The target was the flagellar protein FliJ from Syntrophus. Its site for this minibinder combined two helical stretches, distant in sequence, with a short loop near the amino terminus.

Target sequence: MFKFRLQTVLEYRKILEEKMLIRFSESARRLDEEKRKLELLEQEKLNLIGILKGLQENVTPVRNITVMVNYIGELQVRACRQREIIHEVSVELETKRKDLLQSVQKRKIVEILREKNLEAYHSHLAEQDRKLMDEMGITRFDGAKS

Starting binder sequence: GLPIVSELTPEQKEKISAAFAEQYEIFEGKAKDTYKDPSLSLEEKRTKVKFLIAESMIKIEDVAEDNLGIIPSSEILYKMLDVFEALADRIEAQ

In silico complex, binder last:
């Protein structure tokens, strides 16, 4: 029976790899969410600019125009803050990507060792089969001269 | 090419030795706590201790990679396993 002495080590590294993948996926989802928030801010700003153009084409009190311009300015400030958040989350995501890559590499090192040990085991079985065939004299009976 | 053991500075050898000594001590404490846990069967204790060995080994490997850029050979992995398994066997016998 094939037994790999580092099997528990391999299983632990697979668990770590899965944990790193989950952390990376959660951060990727967080980044997408923060990008959606920025898209909504930019869309609201564009909508208000359109409304402001309508107000300027009609007789409109200066106070109403001033309130709208101030609100557009507030949205610009919030969008700037949102871009900062996106950058921070992007940096975090990159760190988690590197952690995941490292865990994949560490798992692969032990996986390759397991593959080498398995090949050595199969070679041993083939050698035992050859010895059994020789002991039974099968090659002598299979001689082509009969 | 790849660095060999004879190329390590005294500081690098001390860092690896310290990492090993630290993980040996941490593992010993966790393994003793595991074998004393009345909620675990003997098989559950042995399985948990095997995973604790795997955890300690990867932490030593992290120190080697992060500080020295070396990846342990299969010989070193098996030697680390021998040391931790011997300690685990002694703790179980107590």
């Amino acid at each position: 029976m094939f037994k790999f002495r580092l099997q528990t080590v391999l299983e632990y590294r697979k668990i770590l790899e899965e944990k790193m993948l989950i952390r990376f996926s959660e951060s990727a989802r967080r980044l997408d969410e923060e990008k959606r928030k920025l898209e909504l801010l930019e869309q609201e700003k564009l909508n208000l600019i359109g409304i402001l153009k309508g107000l300027q084409e009609n007789v409109t009190p200066v106070r109403n125009i001033t309130v709208m311009v101030n609100y557009i300015g507030e949205l610009q400030v919030r969008a700037c803050r949102q871009r900062e958040i996106i950058h921070e989350v992007s940096v975090e995501l990159e760190t988690k990507r590197k952690d995941l890559l490292q865990s994949v590499q560490k798992r692969k090192i032990v996986e390759i060792l397991r593959e080498k040990n398995l090949e050595a085991y199969h070679s041993h079985l083939a050698e035992q089969d050859r010895k059994l065939m020789d002991e039974m004299g099968i090659t002598r009976f299979d001689g082509a001269k009969s | 090419g790849l660095p060999i053991v004879s190329e390590l500075t005294p500081e690098q050898k001390e860092k690896i030795s310290a990492a090993f000594a630290e993980q040996y001590e941490i593992f010993e404490g966790k393994a003793k706590d595991t074998y004393k846990d009345p909620s675990l069967s003997l098989e559950e204790k042995r399985t948990k201790v095997k995973f604790l060995i795997a955890e300690s080994m990867i932490k030593i490997e992290d120190v080697a990679e992060d500080n020295l850029g070396i990846i342990p050979s299969s010989e070193i992995l098996y030697k680390m396993l021998d040391v931790f398994e011997a300690l685990a066997d002694r703790i179980e016998a107590q």

At the start, the binder's second helix lay against the target's Thr8, Val9 and Tyr12 and formed salt bridges with its Arg13 and Lys106. The binder's third helix met the target's Arg5, Leu6, Leu113 and Asn117. Each binder variant was made from, and compared with, the best design up to that point, called the parent sequence. All structures and all shifts in binding were predicted by computation, and none was checked by experiment.

The first change was Ile58 to Ser, and predicted binding came out better than for the parent sequence. From the second helix, isoleucine had rested against the target's Tyr12, Arg13, Leu16 and Lys106. Serine kept only Tyr12, while the binder's Ile71 gained contact with the target's Ile109. Removing a bulky hydrocarbon beside charged target residues may have let the binder settle more comfortably. Ser58 was carried forward.

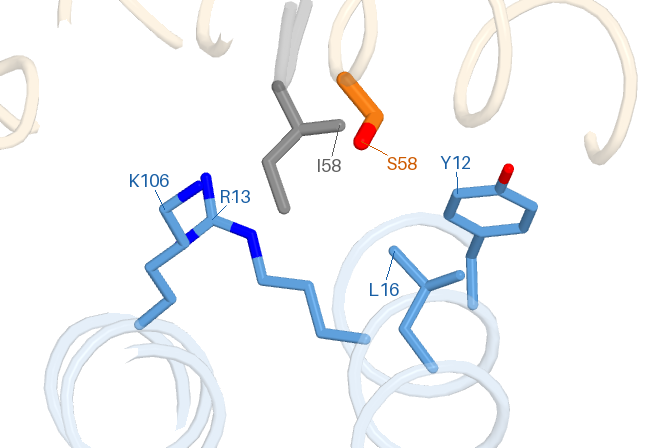
Ile58 to Ser, with the old side chain in gray, the new one in orange and the target's Tyr12, Arg13, Leu16 and Lys106 in blue. Dashes in these pictures mark polar contacts in a single prediction; the text counts only contacts that most of the models share.

Benchmarked against the parent sequence, the Ile71 to Ser variant ranked about equally for predicted binding. This loop residue went from lying against the target's Ile109 to merely grazing it, and the binder's Glu65 stopped packing against the target's Gln102. Neither contact seemed to contribute much, and Ile71 stayed.

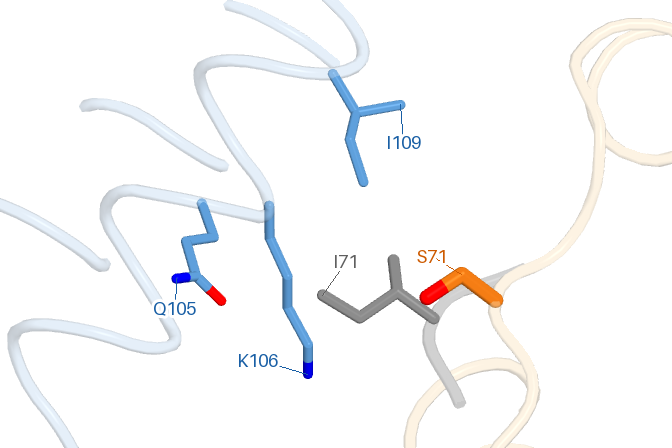
Ile71 to Ser beside the target's Gln105, Lys106 and Ile109.

Next came Tyr78 to Arg, where the prediction was greatly reduced binding. The tyrosine, on the third helix, had nestled against the target's Arg5, Leu6 and Leu113 and hydrogen-bonded to its Asn117. The variant could not be placed reliably, so its contacts were unknown. Plausibly, it suffered both from losing the ring and from bringing a positive charge toward the target's Arg5.

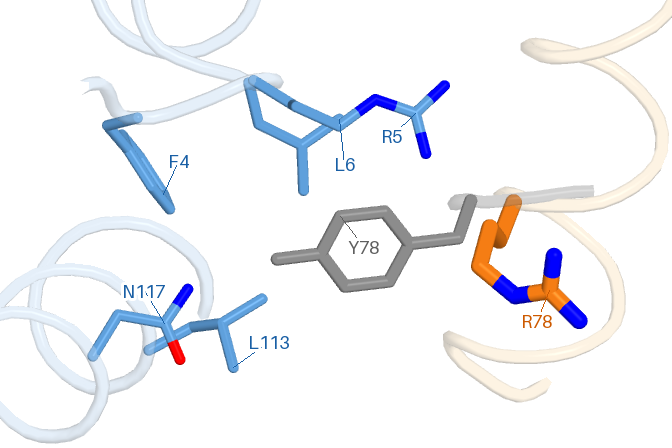
Tyr78 to Arg, laid onto the parent's pose, with the target's Phe4, Arg5, Leu6, Leu113 and Asn117.

Per the model, Phe51 to Ile probably did little to affinity for the target. The phenylalanine, on the second helix, had covered the target's Thr8, Glu11 and Tyr12, whereas isoleucine only brushed Thr8. The aromatic ring thus appeared dispensable when another sizeable hydrophobic group replaced it. The parent sequence kept Phe51.

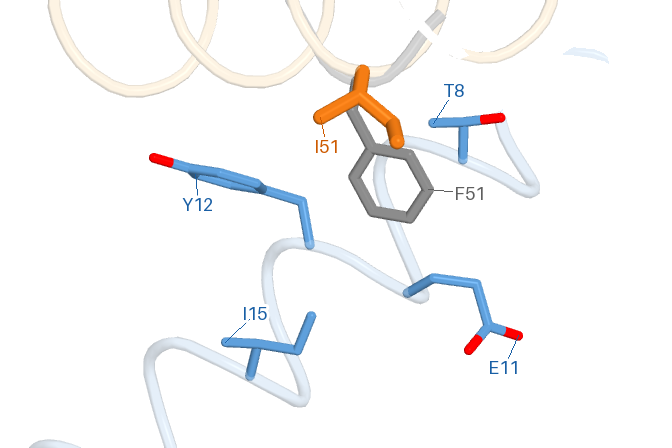
Phe51 to Ile near the target's Thr8, Glu11, Tyr12 and Ile15.

Next to the parent sequence, a variant combining Phe51 to Met, Glu55 to Asp and Glu85 to Asp was predicted to bind worse. Met51 held on to the target's Thr8 and Tyr12 but not its Glu11. One turn along, Asp55 stayed against the target's Tyr12 and added a hydrogen bond to it, while Asp85, on the third helix, preserved the salt bridge to the target's Arg5. With so much retained, the contacts offered no clear explanation, and no single change could be blamed.

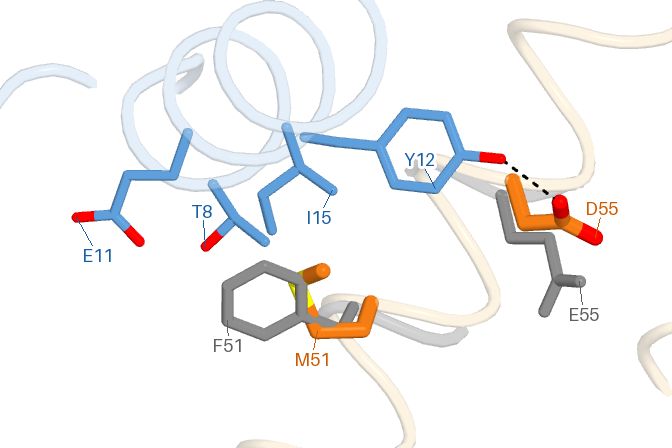
Phe51 to Met and Glu55 to Asp with the target's Thr8, Glu11, Tyr12 and Ile15.

Consider Phe51 to Ser. Relative to the parent sequence, modelled affinity was sharply lowered. Serine gave up the target's Glu11 and Tyr12 and scarcely reached its Thr8. Isoleucine had done the same without penalty, so these contacts alone did not account for the drop. Serine's small size and polarity were the likelier cause.

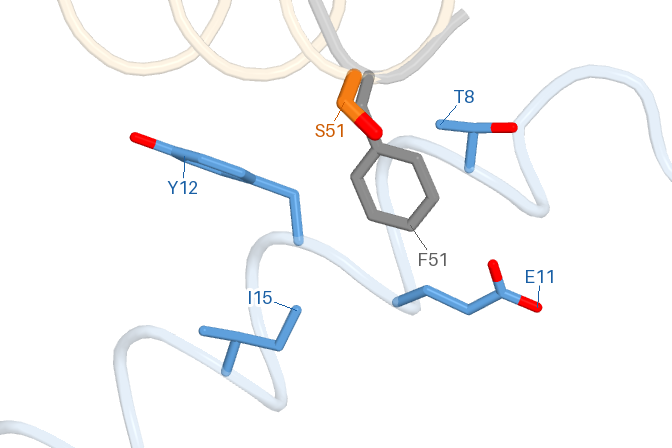
Phe51 to Ser facing the target's Thr8, Glu11, Tyr12 and Ile15.

For Gln12 to His, computed binding came out roughly equivalent to that of the parent sequence. This position lay on the binder's first helix, and neither side chain made lasting contact with the target, which fitted the neutral result. The change was not kept.

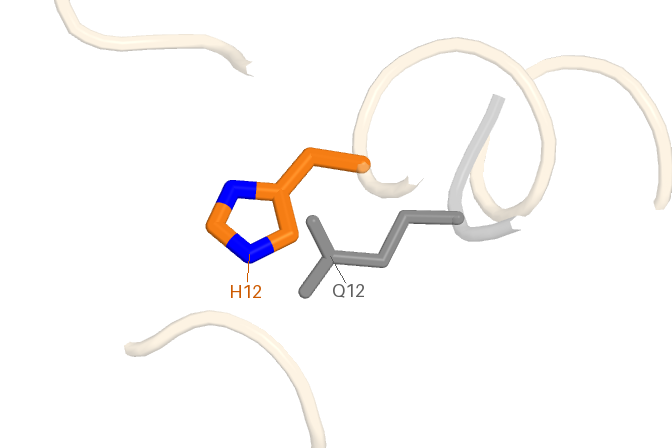
Gln12 to His, with no target residue near enough to be drawn.

Set against the parent sequence, the variant carrying Phe51 to Ala, Ala54 to Glu and Ile71 to Leu ranked far lower for predicted binding. No dependable model of this complex emerged. In the parent, Ala54 on the second helix had been tucked against the target's Thr8, Val9 and Tyr12, and Ile71 against its Ile109. Crowding by a charged glutamate and loss of bulk at binder position 51 were both reasonable suspects, but the three changes could not be separated.

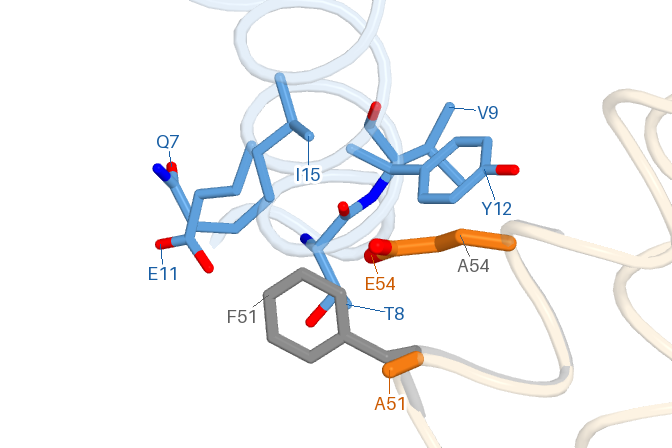
Ala54 to Glu and Phe51 to Ala, laid onto the parent's pose, near the target's Thr8, Val9, Glu11 and Tyr12.

With Val83 to Ile, the predicted call was essentially no effect on binding. Although it belonged to the binder's third helix, this residue did not steadily engage the target in either form, so the extra carbon presumably had nothing to add there. Val83 remained.

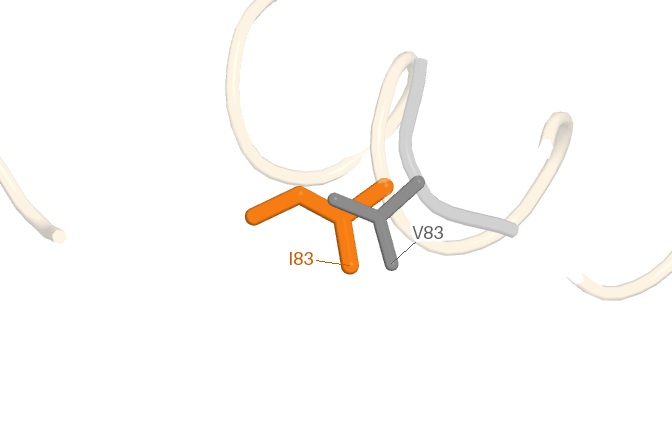
Val83 to Ile, with no target residue within drawing range.

According to the model, Phe51 to Gln probably lowered affinity. In place of the ring's contacts with the target's Thr8, Glu11 and Tyr12, glutamine made only a glancing touch on Thr8. Its penalty was smaller than serine's, while isoleucine had shown none, an order suggesting that both size and hydrophobic character mattered here.

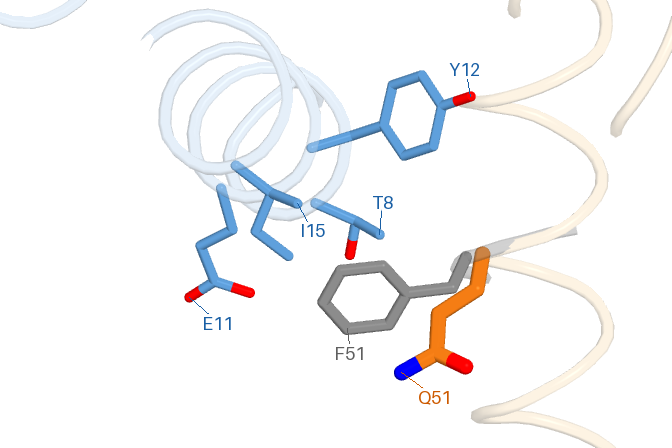
Phe51 to Gln alongside the target's Thr8, Glu11, Tyr12 and Ile15.

Beside the parent sequence, the Ile71 to Thr variant was expected to bind about equally well. Threonine, branched like isoleucine, still leaned on the target's Ile109, though the binder's Glu65 lost its packing with the target's Gln102. As with serine, the loop seemed to tolerate a smaller, more polar residue. The parent sequence was unchanged.

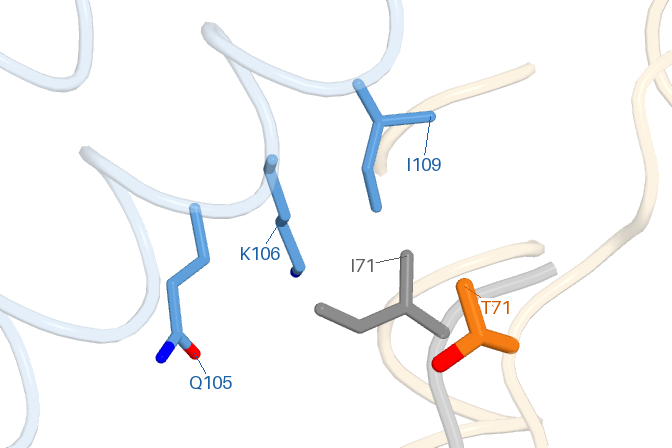
Ile71 to Thr with the target's Gln105, Lys106 and Ile109.

Take Asp82 to Glu. Relative to the parent sequence, predicted affinity was lowered. The aspartate, on the third helix, had formed a salt bridge with the target's Arg5, but glutamate hardly met that arginine. Since the charge was the same, the extra methylene probably carried the acid out of position. Even a conservative change can upset a salt bridge.

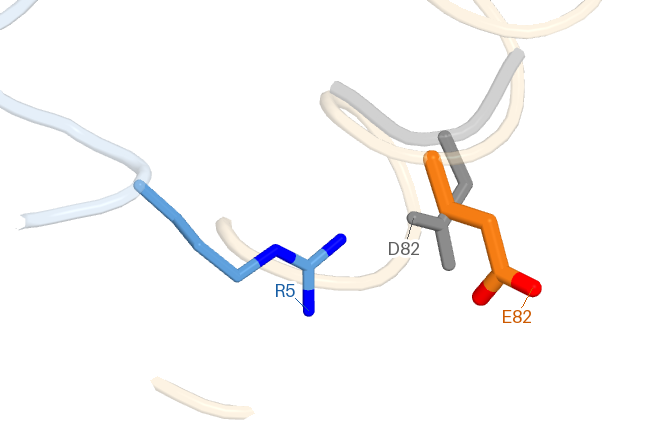
Asp82 to Glu and the target's Arg5.

For Leu81 to Asp, modelled binding came out worse than for the parent sequence. The leucine, also on the third helix, had pressed against the target's Arg5 and Leu6. Aspartate still touched Leu6 and formed a salt bridge to Arg5, but the binder's Glu85 lost its own bridge to that arginine, and its Glu65 no longer packed against the target's Gln102. The new acid seemed merely to displace an existing partner, at the price of hydrophobic surface.

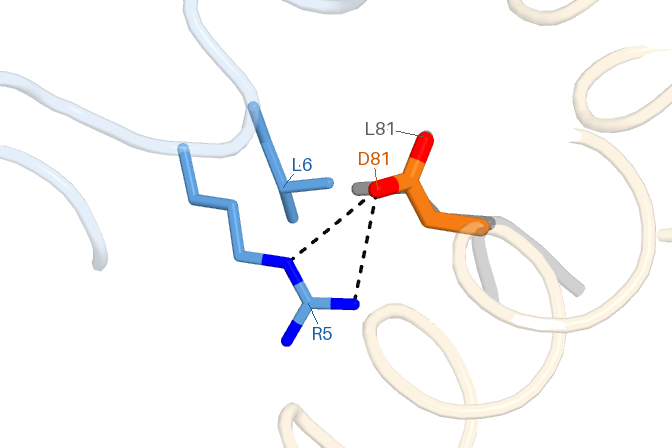
Leu81 to Asp beside the target's Arg5 and Leu6.

Benchmarked against the parent sequence, the variant with Phe51 to Asn, Ala54 to Lys and Glu61 to Tyr ranked far lower for computed binding. Its position on the target was too uncertain to read contacts from. Together, these second-helix changes removed a hydrophobic ring, put a long charged chain where alanine had met the target's Thr8, Val9 and Tyr12, and took away the acid paired with the target's Arg13. Any of them might have contributed.

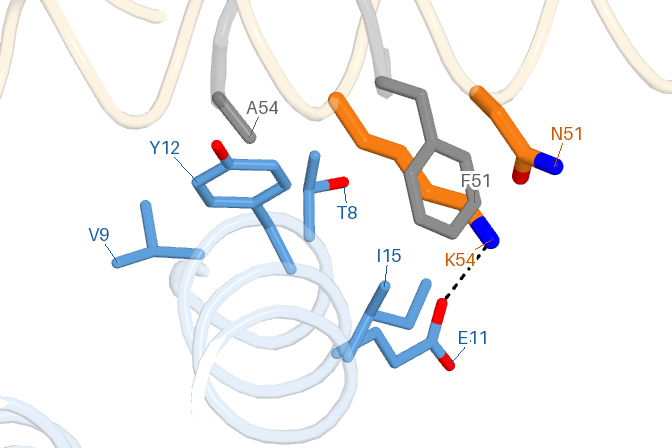
Ala54 to Lys and Phe51 to Asn with the target's Thr8, Val9, Glu11, Tyr12 and Ile15.

Ala54 to Leu was then tried alone, and the prediction was much weaker binding. Again there was no trustworthy arrangement of the complex. Alanine's lone methyl group had already reached the target's Thr8, Val9 and Tyr12, so leucine probably did not fit. Because leucine is uncharged, bulk alone appeared sufficient to do harm, consistent with the variants that had carried glutamate or lysine here.

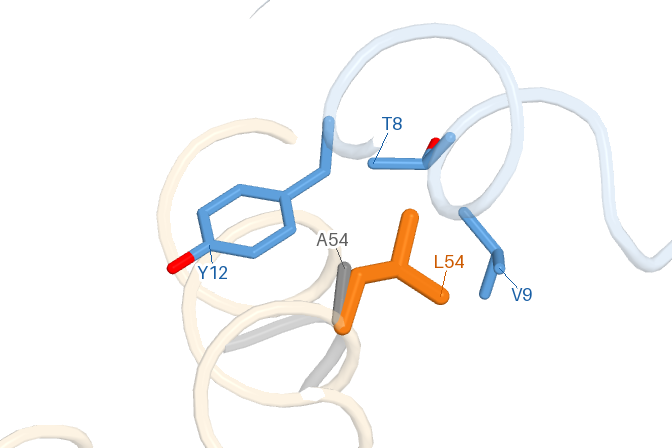
Ala54 to Leu, laid onto the parent's pose, with the target's Thr8, Val9 and Tyr12.

Per the model, Glu61 to Arg probably lowered affinity by a wide margin. A salt bridge with the target's Arg13 gave way to two positive charges close together, making repulsion the likely cause. The binder's Ile4, Phe51 and Ser58 picked up contacts with the target's Lys116, Ile15 and Arg13, respectively, while its Lys50 and Glu65 let go of the target's Thr8 and Gln102. The new contacts evidently did not compensate.

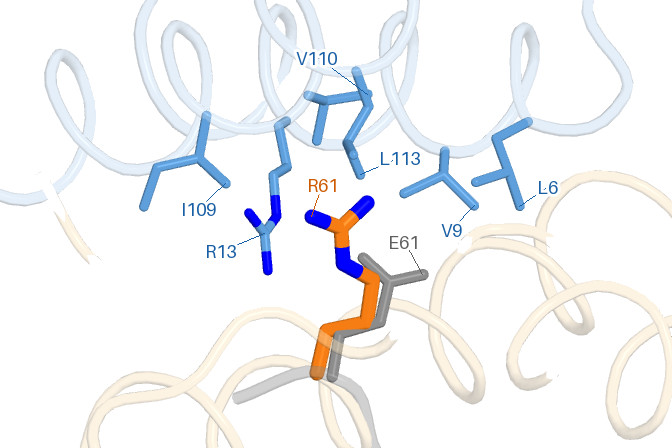
Glu61 to Arg, with the parent laid onto the new pose, among the target's Leu6, Val9, Arg13, Ile109, Val110 and Leu113.

Next to the parent sequence, the Ser74 to Asn variant was predicted to bind about as well. Both small polar residues sat against the target's Leu113 from the third helix, and the binder's Glu65 shifted its packing from the target's Gln102 to Lys106. This looked like an even trade, and Ser74 was retained.

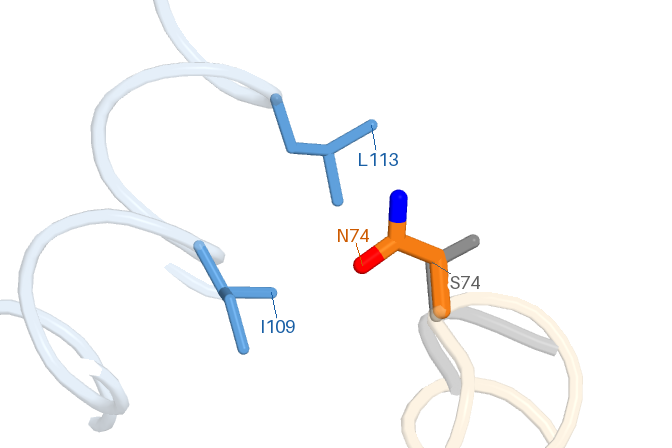
Ser74 to Asn near the target's Ile109 and Leu113.

Consider Ile71 to Tyr. Relative to the parent sequence, computed affinity was raised. Where isoleucine had reached only the target's Ile109, tyrosine also reached Leu113, and fuller cover of this hydrophobic patch may have helped. Elsewhere, the target's Arg13 gained a backbone hydrogen bond with the binder's Ser58 and a salt bridge with its Asp62. The binder's Phe51 moved from the target's Glu11 to Ile15, and the binder's Glu65 left the target's Gln102, so the benefit might also have reflected a broader resettling. Tyr71 joined Ser58 in the parent sequence.

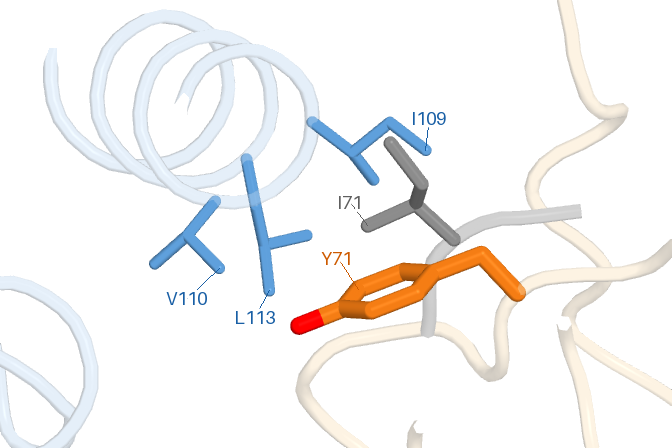
Ile71 to Tyr, with the parent laid onto the new pose, beside the target's Ile109, Val110 and Leu113.

With Glu61 to Met, Gly69 to Asn and Tyr71 to Ile together, predicted binding came out better than for that parent sequence. Met61 lay along the target's Arg13 instead of forming a salt bridge, a pairing that can suit the hydrocarbon stem of arginine. Asn69, like the loop glycine before it, had no persistent target contact, and the restored Ile71 now touched the target's Leu113 as well as Ile109. The binder's Ser58 added a hydrogen bond to the target's Arg13, while its Glu65 exchanged packing for a salt bridge with the target's Lys106 and met Ile109. None of the changes could be credited alone, and all were kept.

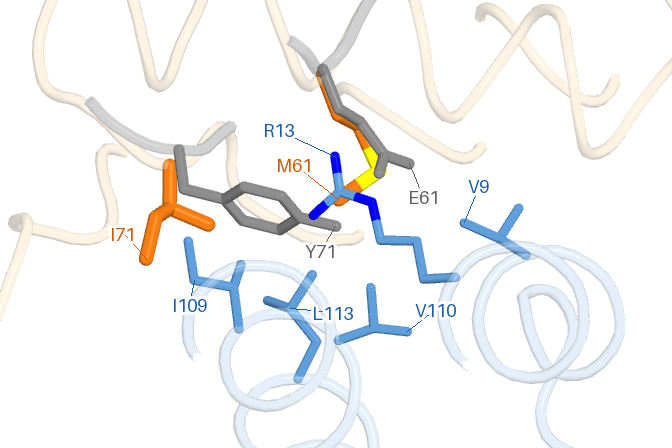
Glu61 to Met and Tyr71 to Ile with the target's Val9, Arg13, Ile109, Val110 and Leu113.

That variant was the best overall. It differed from the start by Ile58 to Ser, Glu61 to Met and Gly69 to Asn, ranked far higher for predicted binding, and had a confidently modelled interface.

Final binder sequence: GLPIVSELTPEQKEKISAAFAEQYEIFEGKAKDTYKDPSLSLEEKRTKVKFLIAESMSKIMDVAEDNLNIIPSSEILYKMLDVFEALADRIEAQ

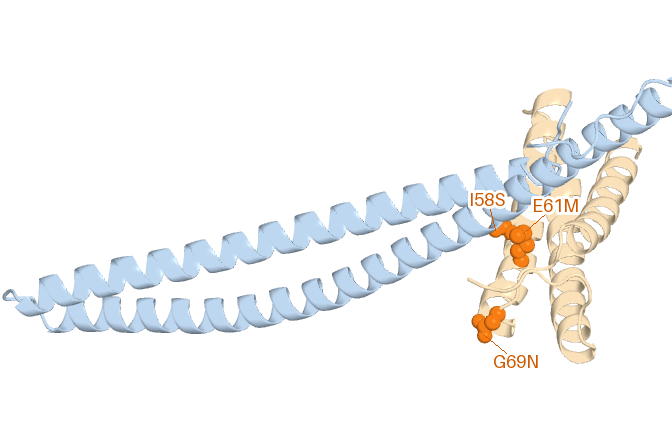
The whole final complex, with the target in pale blue, the binder in pale orange and the side chains that differ from the start as orange spheres.

Against the target's Thr8, Val9, Tyr12 and Ile15, the predictions favored a binder with a substantial hydrophobic residue at position 51, phenylalanine or isoleucine, and a small alanine at 54. Near the target's Arg13, they favored serine over isoleucine at binder position 58 and accepted glutamate or methionine at 61, the latter tested only alongside other changes. In the final model, the binder's acidic Asp62, Glu65 and Asp66 complemented the basic patch formed by the target's Arg13 and Lys106. Binder position 71 was tolerant, though the highest-ranked designs covered the target's Ile109 and Leu113 with tyrosine or isoleucine.

Around the target's Arg5 and Leu6, the predictions favored keeping the binder's aromatic Tyr78, hydrophobic Leu81 and short, acidic Asp82. The things they argued against in a binder were polar residues at 51, bulk at 54, arginine at 61 or 78 where target arginines lay close by, an acid at 81 and a longer acid at 82.